# A nanobody against an archaeal N-acetyltransferase

The target was an N-acetyltransferase from a Candidatus Bathyarchaeota archaeon: MCRMITPLAGEVVIKYAEPENLPSIIEINRSELPENYPPSFFMDLLERFPNYFLVAVLAQTGEVVGYVMCRIEVGFPSEGGFSVVRKGHIVSLAVKKQFHGRGVGAILMKSVLDEMIRNSIDESFLEVRISNENAIRLYRKLGYEVVREIPHYYLDGTSGLLMVKKLR

The starting nanobody, numbered sequentially along its chain: QVQLQESGGGLVQAGGSLRLSCAASGSDFIMEVMGWYRQAPGKQRELVAHSSSYGETKYADSVKGRFTISRDNAKNTVYLQMNSLKPEDTAVYYCNAYDLDEDNLAVEYWGQGTQVTVSS

Structure prediction before any mutation:
Amino acid sequence: MCRMITPLAGEVVIKYAEPENLPSIIEINRSELPENYPPSFFMDLLERFPNYFLVAVLAQTGEVVGYVMCRIEVGFPSEGGFSVVRKGHIVSLAVKKQFHGRGVGAILMKSVLDEMIRNSIDESFLEVRISNENAIRLYRKLGYEVVREIPHYYLDGTSGLLMVKKLR
Amino acid sequence: QVQLQESGGGLVQAGGSLRLSCAASGSDFIMEVMGWYRQAPGKQRELVAHSSSYGETKYADSVKGRFTISRDNAKNTVYLQMNSLKPEDTAVYYCNAYDLDEDNLAVEYWGQGTQVTVSS
Repeated sequence: MCRMITPLAGEVVIKYAEPENLPSIIEINRSELPENYPPSFFMDLLERFPNYFLVAVLAQTGEVVGYVMCRIEVGFPSEGGFSVVRKGHIVSLAVKKQFHGRGVGAILMKSVLDEMIRNSIDESFLEVRISNENAIRLYRKLGYEVVREIPHYYLDGTSGLLMVKKLR
Repeated sequence: QVQLQESGGGLVQAGGSLRLSCAASGSDFIMEVMGWYRQAPGKQRELVAHSSSYGETKYADSVKGRFTISRDNAKNTVYLQMNSLKPEDTAVYYCNAYDLDEDNLAVEYWGQGTQVTVSS
């Protein structure tokens, strides 16, 4: 069952990912991001966290042009303290290059953040390469703030930024 | 039904060491957070240490540098290595764990506790 979450004007709609989407999602991941996951990891997230795995598709053709996938975690508030909170971890976000600059990434993120808010998730967090200025700018516009640098976080030695958005 | 089983408590002289273990049984999934609280007589239960399945740890200020939490996710087990023990560490130590239910809500579990007594 396809559920349309947030239609874009004209061309792109947001839906929950389904198993039939996985080949396209994996192709986008491998073509657009250096962090590549085995197919079983995508399937695990789809099975465990289906409401937090979204695709952007062209309304007329059904072509998948972007995705966001997340997991829900239990941990501690990123700003400190000992309370236990539920966190929405943005594991991966990618949009086909020919669709960059059209707001697809933003609406994928807004849609999954809306899902987290509906389910009373306390905060969302992500890691991003310090060199990825476009992604950092997007996340700041969405209300994420840098909490700390993670030295040498990525396999190539690049540092990451931990960014957090409080949802409650 | 998830159950937490503590072991490793006992009597030790000040300056000594103990290692606590807590195994979670009754779940096919790794606990999201496992850790330790303690309660001395007449005091409120306080956090000692927590460890997430994703590698994040938290320690109470009173135990930093002396206690080390670690996990074996394959065994769903958390350990607390307690070094340089002091009489004020005397308490019942409780294993605590959190998991997610099928609606991704946090579920909390507690063990029955193990006594740690540190003599002068």

The site centred on the target's strand residues Arg71 to Gly75 and Val85 to Arg86, with Phe76, Phe82 and Val84 in the loop between them and Phe49 nearby. All structures and effects of sequence changes were computed, not measured. Each variant was built on, and compared with, the best design so far, the baseline.

## Asn104 to Phe

Predicted binding by the Phe104 variant trailed far behind the baseline. In CDR3, Asn104 had rested against the target's Phe49 and Ile72, its backbone hydrogen-bonded to Arg86. The variant gave no reliable pose, so a large nonpolar ring may fit poorly here.

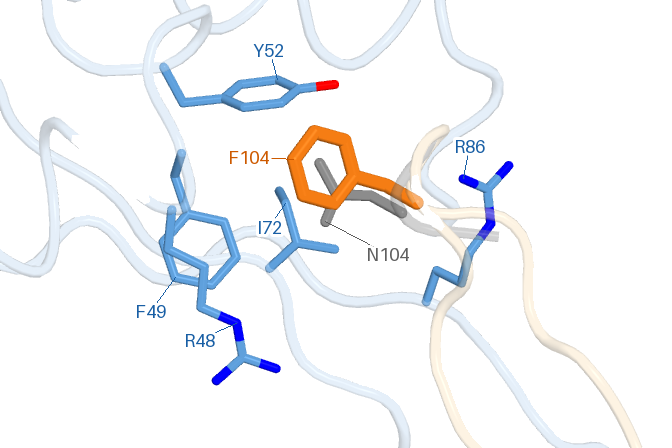
Asn104 to Phe near Phe49, Ile72 and Arg86, with the old side chain gray, the new one orange and target residues blue. In every panel, a dashed line is a polar contact in that particular model; the text counts only contacts that most of the models share.

## Tyr59 to Phe

This change was judged inconsequential for predicted binding. Either ring at this CDR2 position only grazed the target's Phe82, so the hydroxyl probably contributed little.

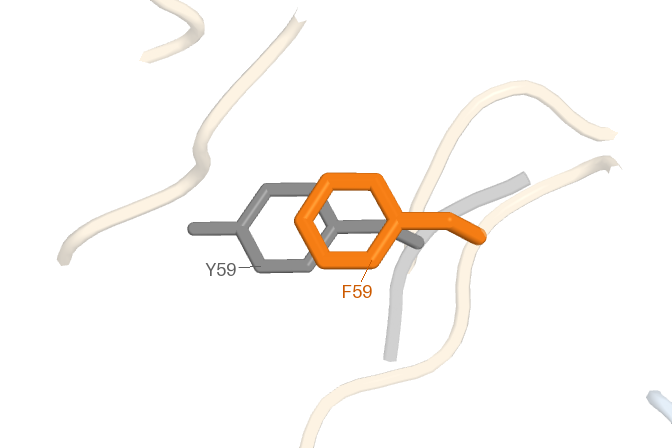
Tyr59 to Phe, with no target residue close enough to draw.

## Ala106 to Met

With Met106, the modelled complex appeared far more stable, and this became the baseline. The CDR3 alanine had scarcely reached the target's Val74 and Arg86. Methionine lay against Val84 and Val85, its long, flexible side chain presumably covering nonpolar surface that a methyl group could not.

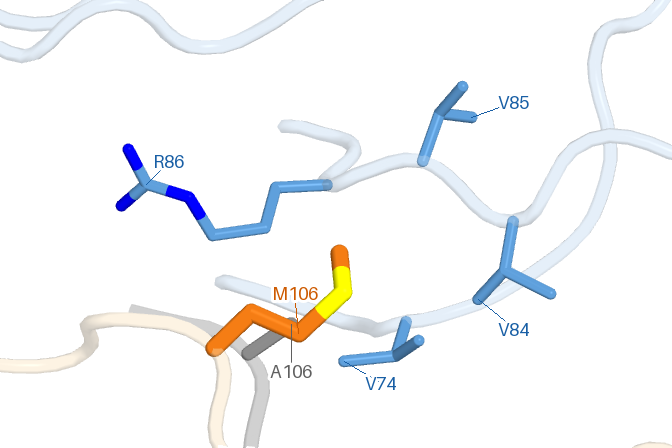
Ala106 to Met beside the target's Val74, Val84, Val85 and Arg86.

## Phe29 to Trp and Val33 to Phe

This variant performed far worse in the prediction. Within CDR1, Phe29 had brushed the target's Arg48, while Val33 nestled against Val74 and Phe76. No dependable pose emerged, and either enlargement could have disrupted the fit.

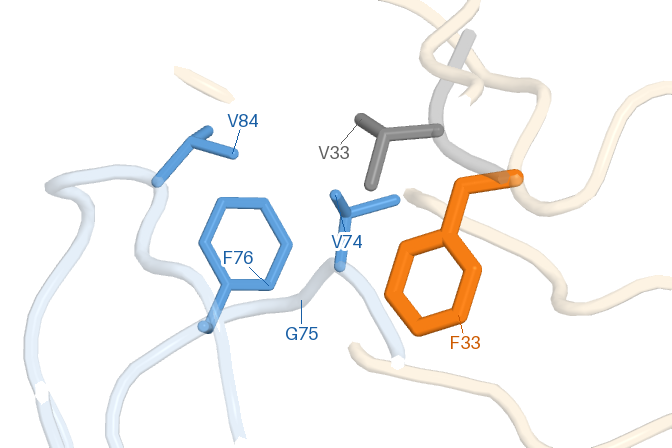
Val33 to Phe near the target's Val74, Gly75, Phe76 and Val84.

## Tyr98 to Phe

Phe98 was predicted to leave binding essentially unchanged. Both rings at this CDR3 position leaned on the target's Val84, a nonpolar contact with no evident need for a hydroxyl.

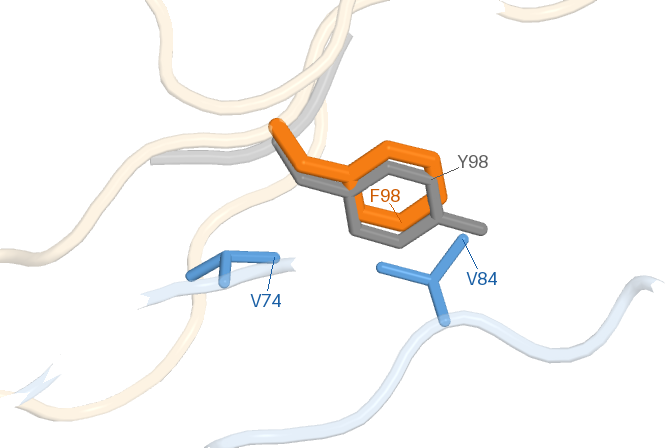
Tyr98 to Phe beside the target's Val74 and Val84.

## Phe29 to Trp and Tyr98 to Trp

Expected binding dropped with this pair. Trp29 still only brushed the target's Arg48, and Trp98 still met Val84, so the contacts did not explain the loss.

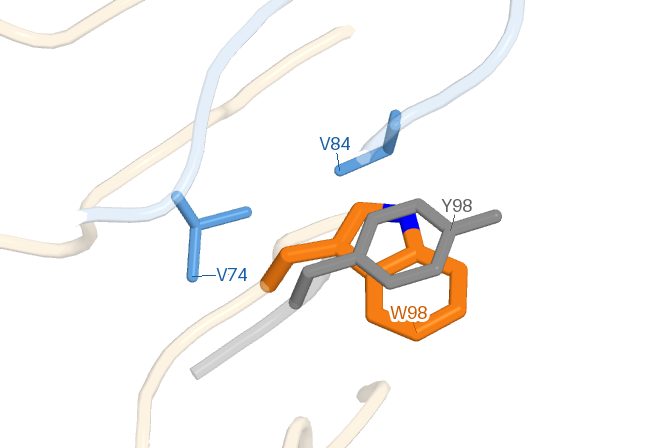
Tyr98 to Trp beside the target's Val74 and Val84.

## Leu100 to Ala

Computed binding by the Ala100 variant fell far short of the baseline. Leu100, in CDR3, had bridged the target's Ile72, Val74 and Arg86. Shortening it left no convincing pose, suggesting that its branched hydrophobic side chain anchored the loop across those strands.

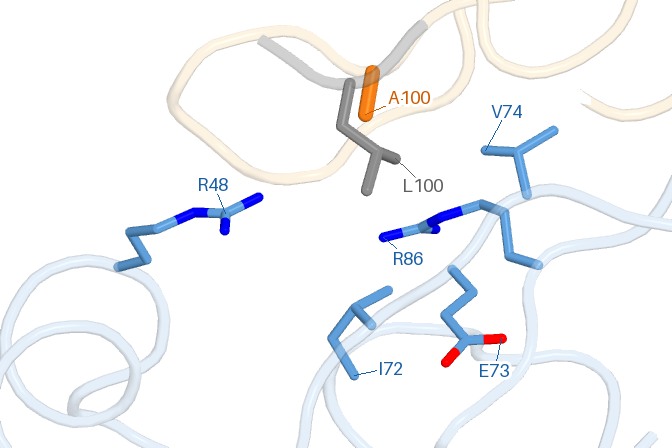
Leu100 to Ala among the target's Ile72, Val74 and Arg86.

## Asn104 to Gly

The prediction marked Gly104 as detrimental. The backbone hydrogen bond to the target's Arg86 survived, but the contact with Phe49 went. That loss, or glycine's extra flexibility, could account for the decline.

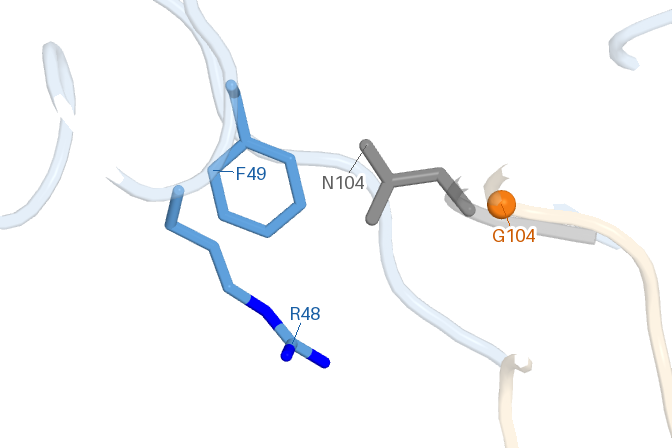
Asn104 to Gly near the target's Arg48 and Phe49.

## Tyr59 to Gln and Tyr98 to Trp

Carrying both changes, the modelled complex looked about as stable as the baseline. Gln59 remained at the fringe of the target's Phe82, and Trp98 kept the Val84 contact. Trp98 being tolerated here pointed toward Trp29 as the earlier liability, though Trp29 was never tried alone.

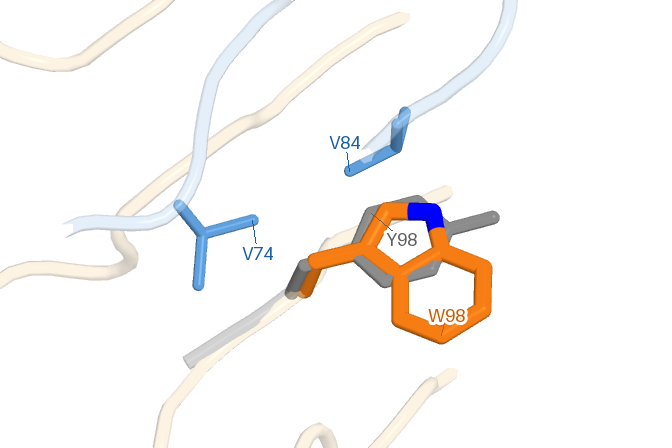
Tyr98 to Trp near the target's Val74 and Val84.

## Asp28 to Ile and Met106 to Ala

This variant was predicted to perform far worse. Neither residue at CDR1 position 28 touched the target consistently. Ala106 gave up the packing on the target's Val84 and Val85, and the binder's Leu100 lost Arg86, although its Tyr98 gained Val74. Since Met106 alone had brought a large gain, its removal was the likely cause.

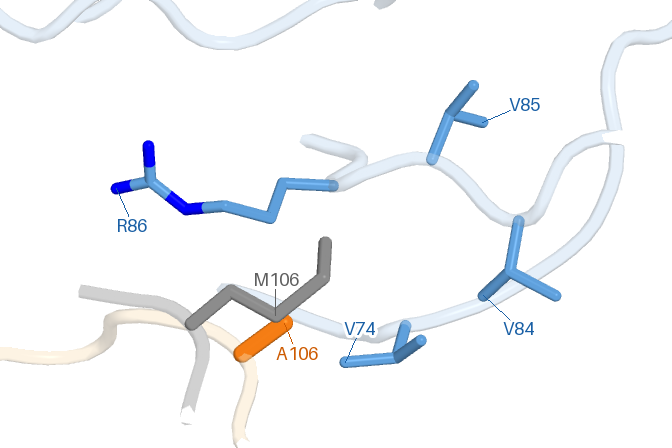
Met106 to Ala beside the target's Val74, Val84, Val85 and Arg86.

## Tyr98 to His

His98 was predicted to make little difference to binding. Its smaller, more polar ring still reached the target's Val84, a contact apparently undemanding about ring type.

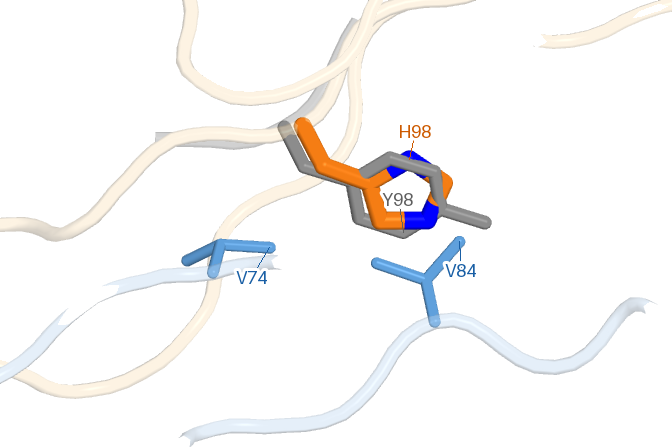
Tyr98 to His beside the target's Val74 and Val84.

## Asn104 to Tyr

Modelled binding declined with Tyr104. It kept asparagine's contacts with the target's Phe49 and Arg86, added packing on Tyr52 and Ile72, and hydrogen-bonded to the Arg48 backbone. These gains did not explain the result. The hydroxyl may have made the ring more tolerable than phenylalanine's, but compact, polar asparagine remained the preferred residue.

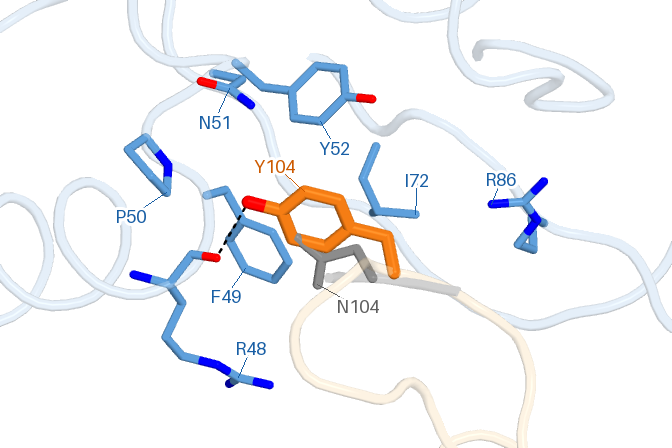
Asn104 to Tyr among the target's Arg48, Phe49, Tyr52, Ile72 and Arg86.

## Ser51 to Thr and Ser52 to Asp

Predicted binding by this variant surpassed the baseline, and both changes were kept. As before, position 51 skimmed the target's Phe76 and position 52 rested on it. Elsewhere, the target's Glu73 gained a hydrogen bond from the binder's Tyr54 and packing from Leu100. CDR2 may have settled differently, but neither change could be credited alone.

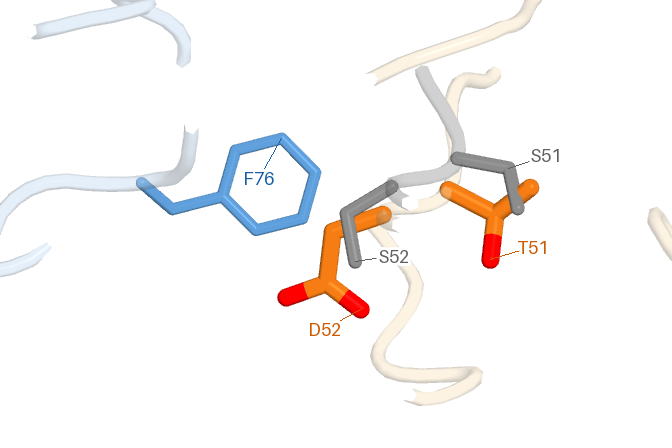
Ser51 to Thr and Ser52 to Asp beside the target's Phe76.

## Glu32 to Met

Met32 came out as beneficial in the prediction and was carried forward. The CDR1 glutamate had formed a salt bridge with the target's Arg71, packed against Val74 and hydrogen-bonded to its backbone; methionine hardly touched Val74. Meanwhile, the binder's Met31 gained contact with the target's Glu73 and its Tyr54 with Phe125, while its Phe29 left Arg48. Removing a negative charge near the target's Glu73 may have outweighed the lost bonds.

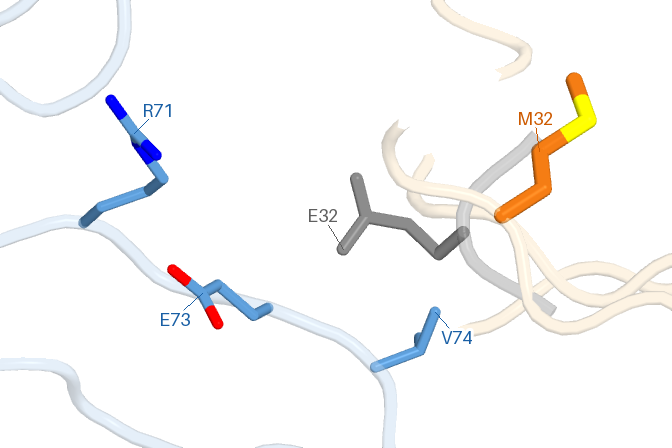
Glu32 to Met near the target's Arg71, Glu73 and Val74.

## Val33 to Ser and Asp99 to Glu

With these changes, the computed complex appeared far less stable. Val33 had sat against the target's Val74, Phe76 and Val84, whereas Asp99 in CDR3 only grazed Val74. No reliable pose remained. Putting polar serine into that hydrophobic cluster was the likelier problem, though Glu99 may have contributed.

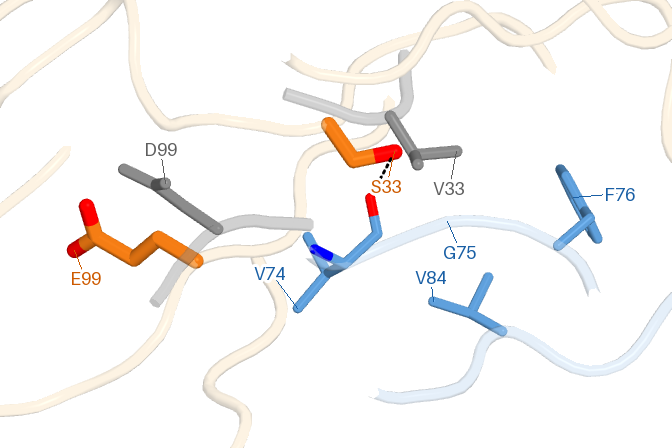
Val33 to Ser and Asp99 to Glu near the target's Val74, Phe76 and Val84.

## Val33 to Leu and Tyr98 to Lys

This variant performed worse in the prediction. Leu33 kept the target's Phe76 and Val84 but traded Val74 for Gly75, and Lys98 still met Val84. Either the shifted packing or a charge beside nonpolar surface could have been responsible.

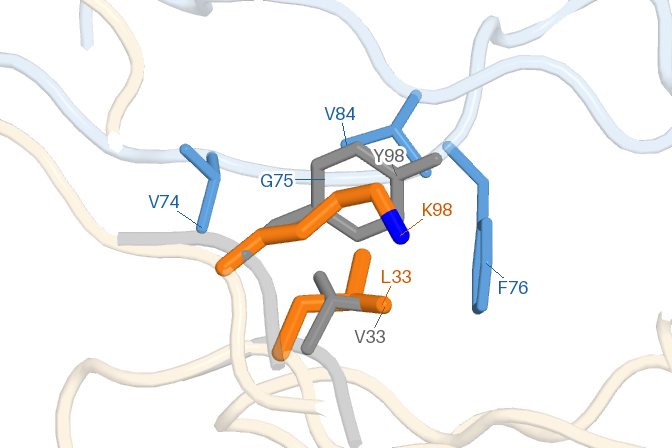
Val33 to Leu and Tyr98 to Lys near the target's Val74, Gly75, Phe76 and Val84.

## What this target wants from a binder

The best design combined Glu32 to Met, Ser51 to Thr, Ser52 to Asp and Ala106 to Met, and was predicted to bind far better than the start, with a confidently modelled interface.

Its sequence: QVQLQESGGGLVQAGGSLRLSCAASGSDFIMMVMGWYRQAPGKQRELVAHTDSYGETKYADSVKGRFTISRDNAKNTVYLQMNSLKPEDTAVYYCNAYDLDEDNLMVEYWGQGTQVTVSS

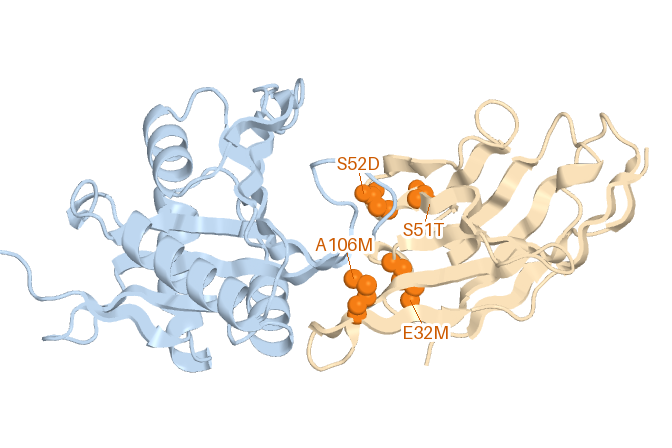
The final complex, with the target pale blue, the binder pale orange and changed side chains as orange spheres.

The predictions favored aliphatic side chains on the target's hydrophobic strand and loop surface: Leu100 across Ile72, Val74 and Arg86, Met106 over Val84 and Val85, and Val33 against Val74, Phe76 and Val84. Compact Asn104 was preferred beside the target's Phe49, its backbone bonded to Arg86. The binder's Leu47, His50 and Lys58, never varied, covered the target's Phe76 and Phe82, while its Tyr54 hydrogen-bonded to Glu73. Thr51 and Asp52 were favored as a pair, and neutral methionine over glutamate at 32. Position 98 accepted several rings, and position 59 seemed permissive.

The predictions argued against alanine at 100 or 106, and against glycine or an aromatic ring at 104. Replacing Val33 or introducing Trp29 also fared poorly, though always alongside another change. Extra contacts alone did not guarantee better predicted binding.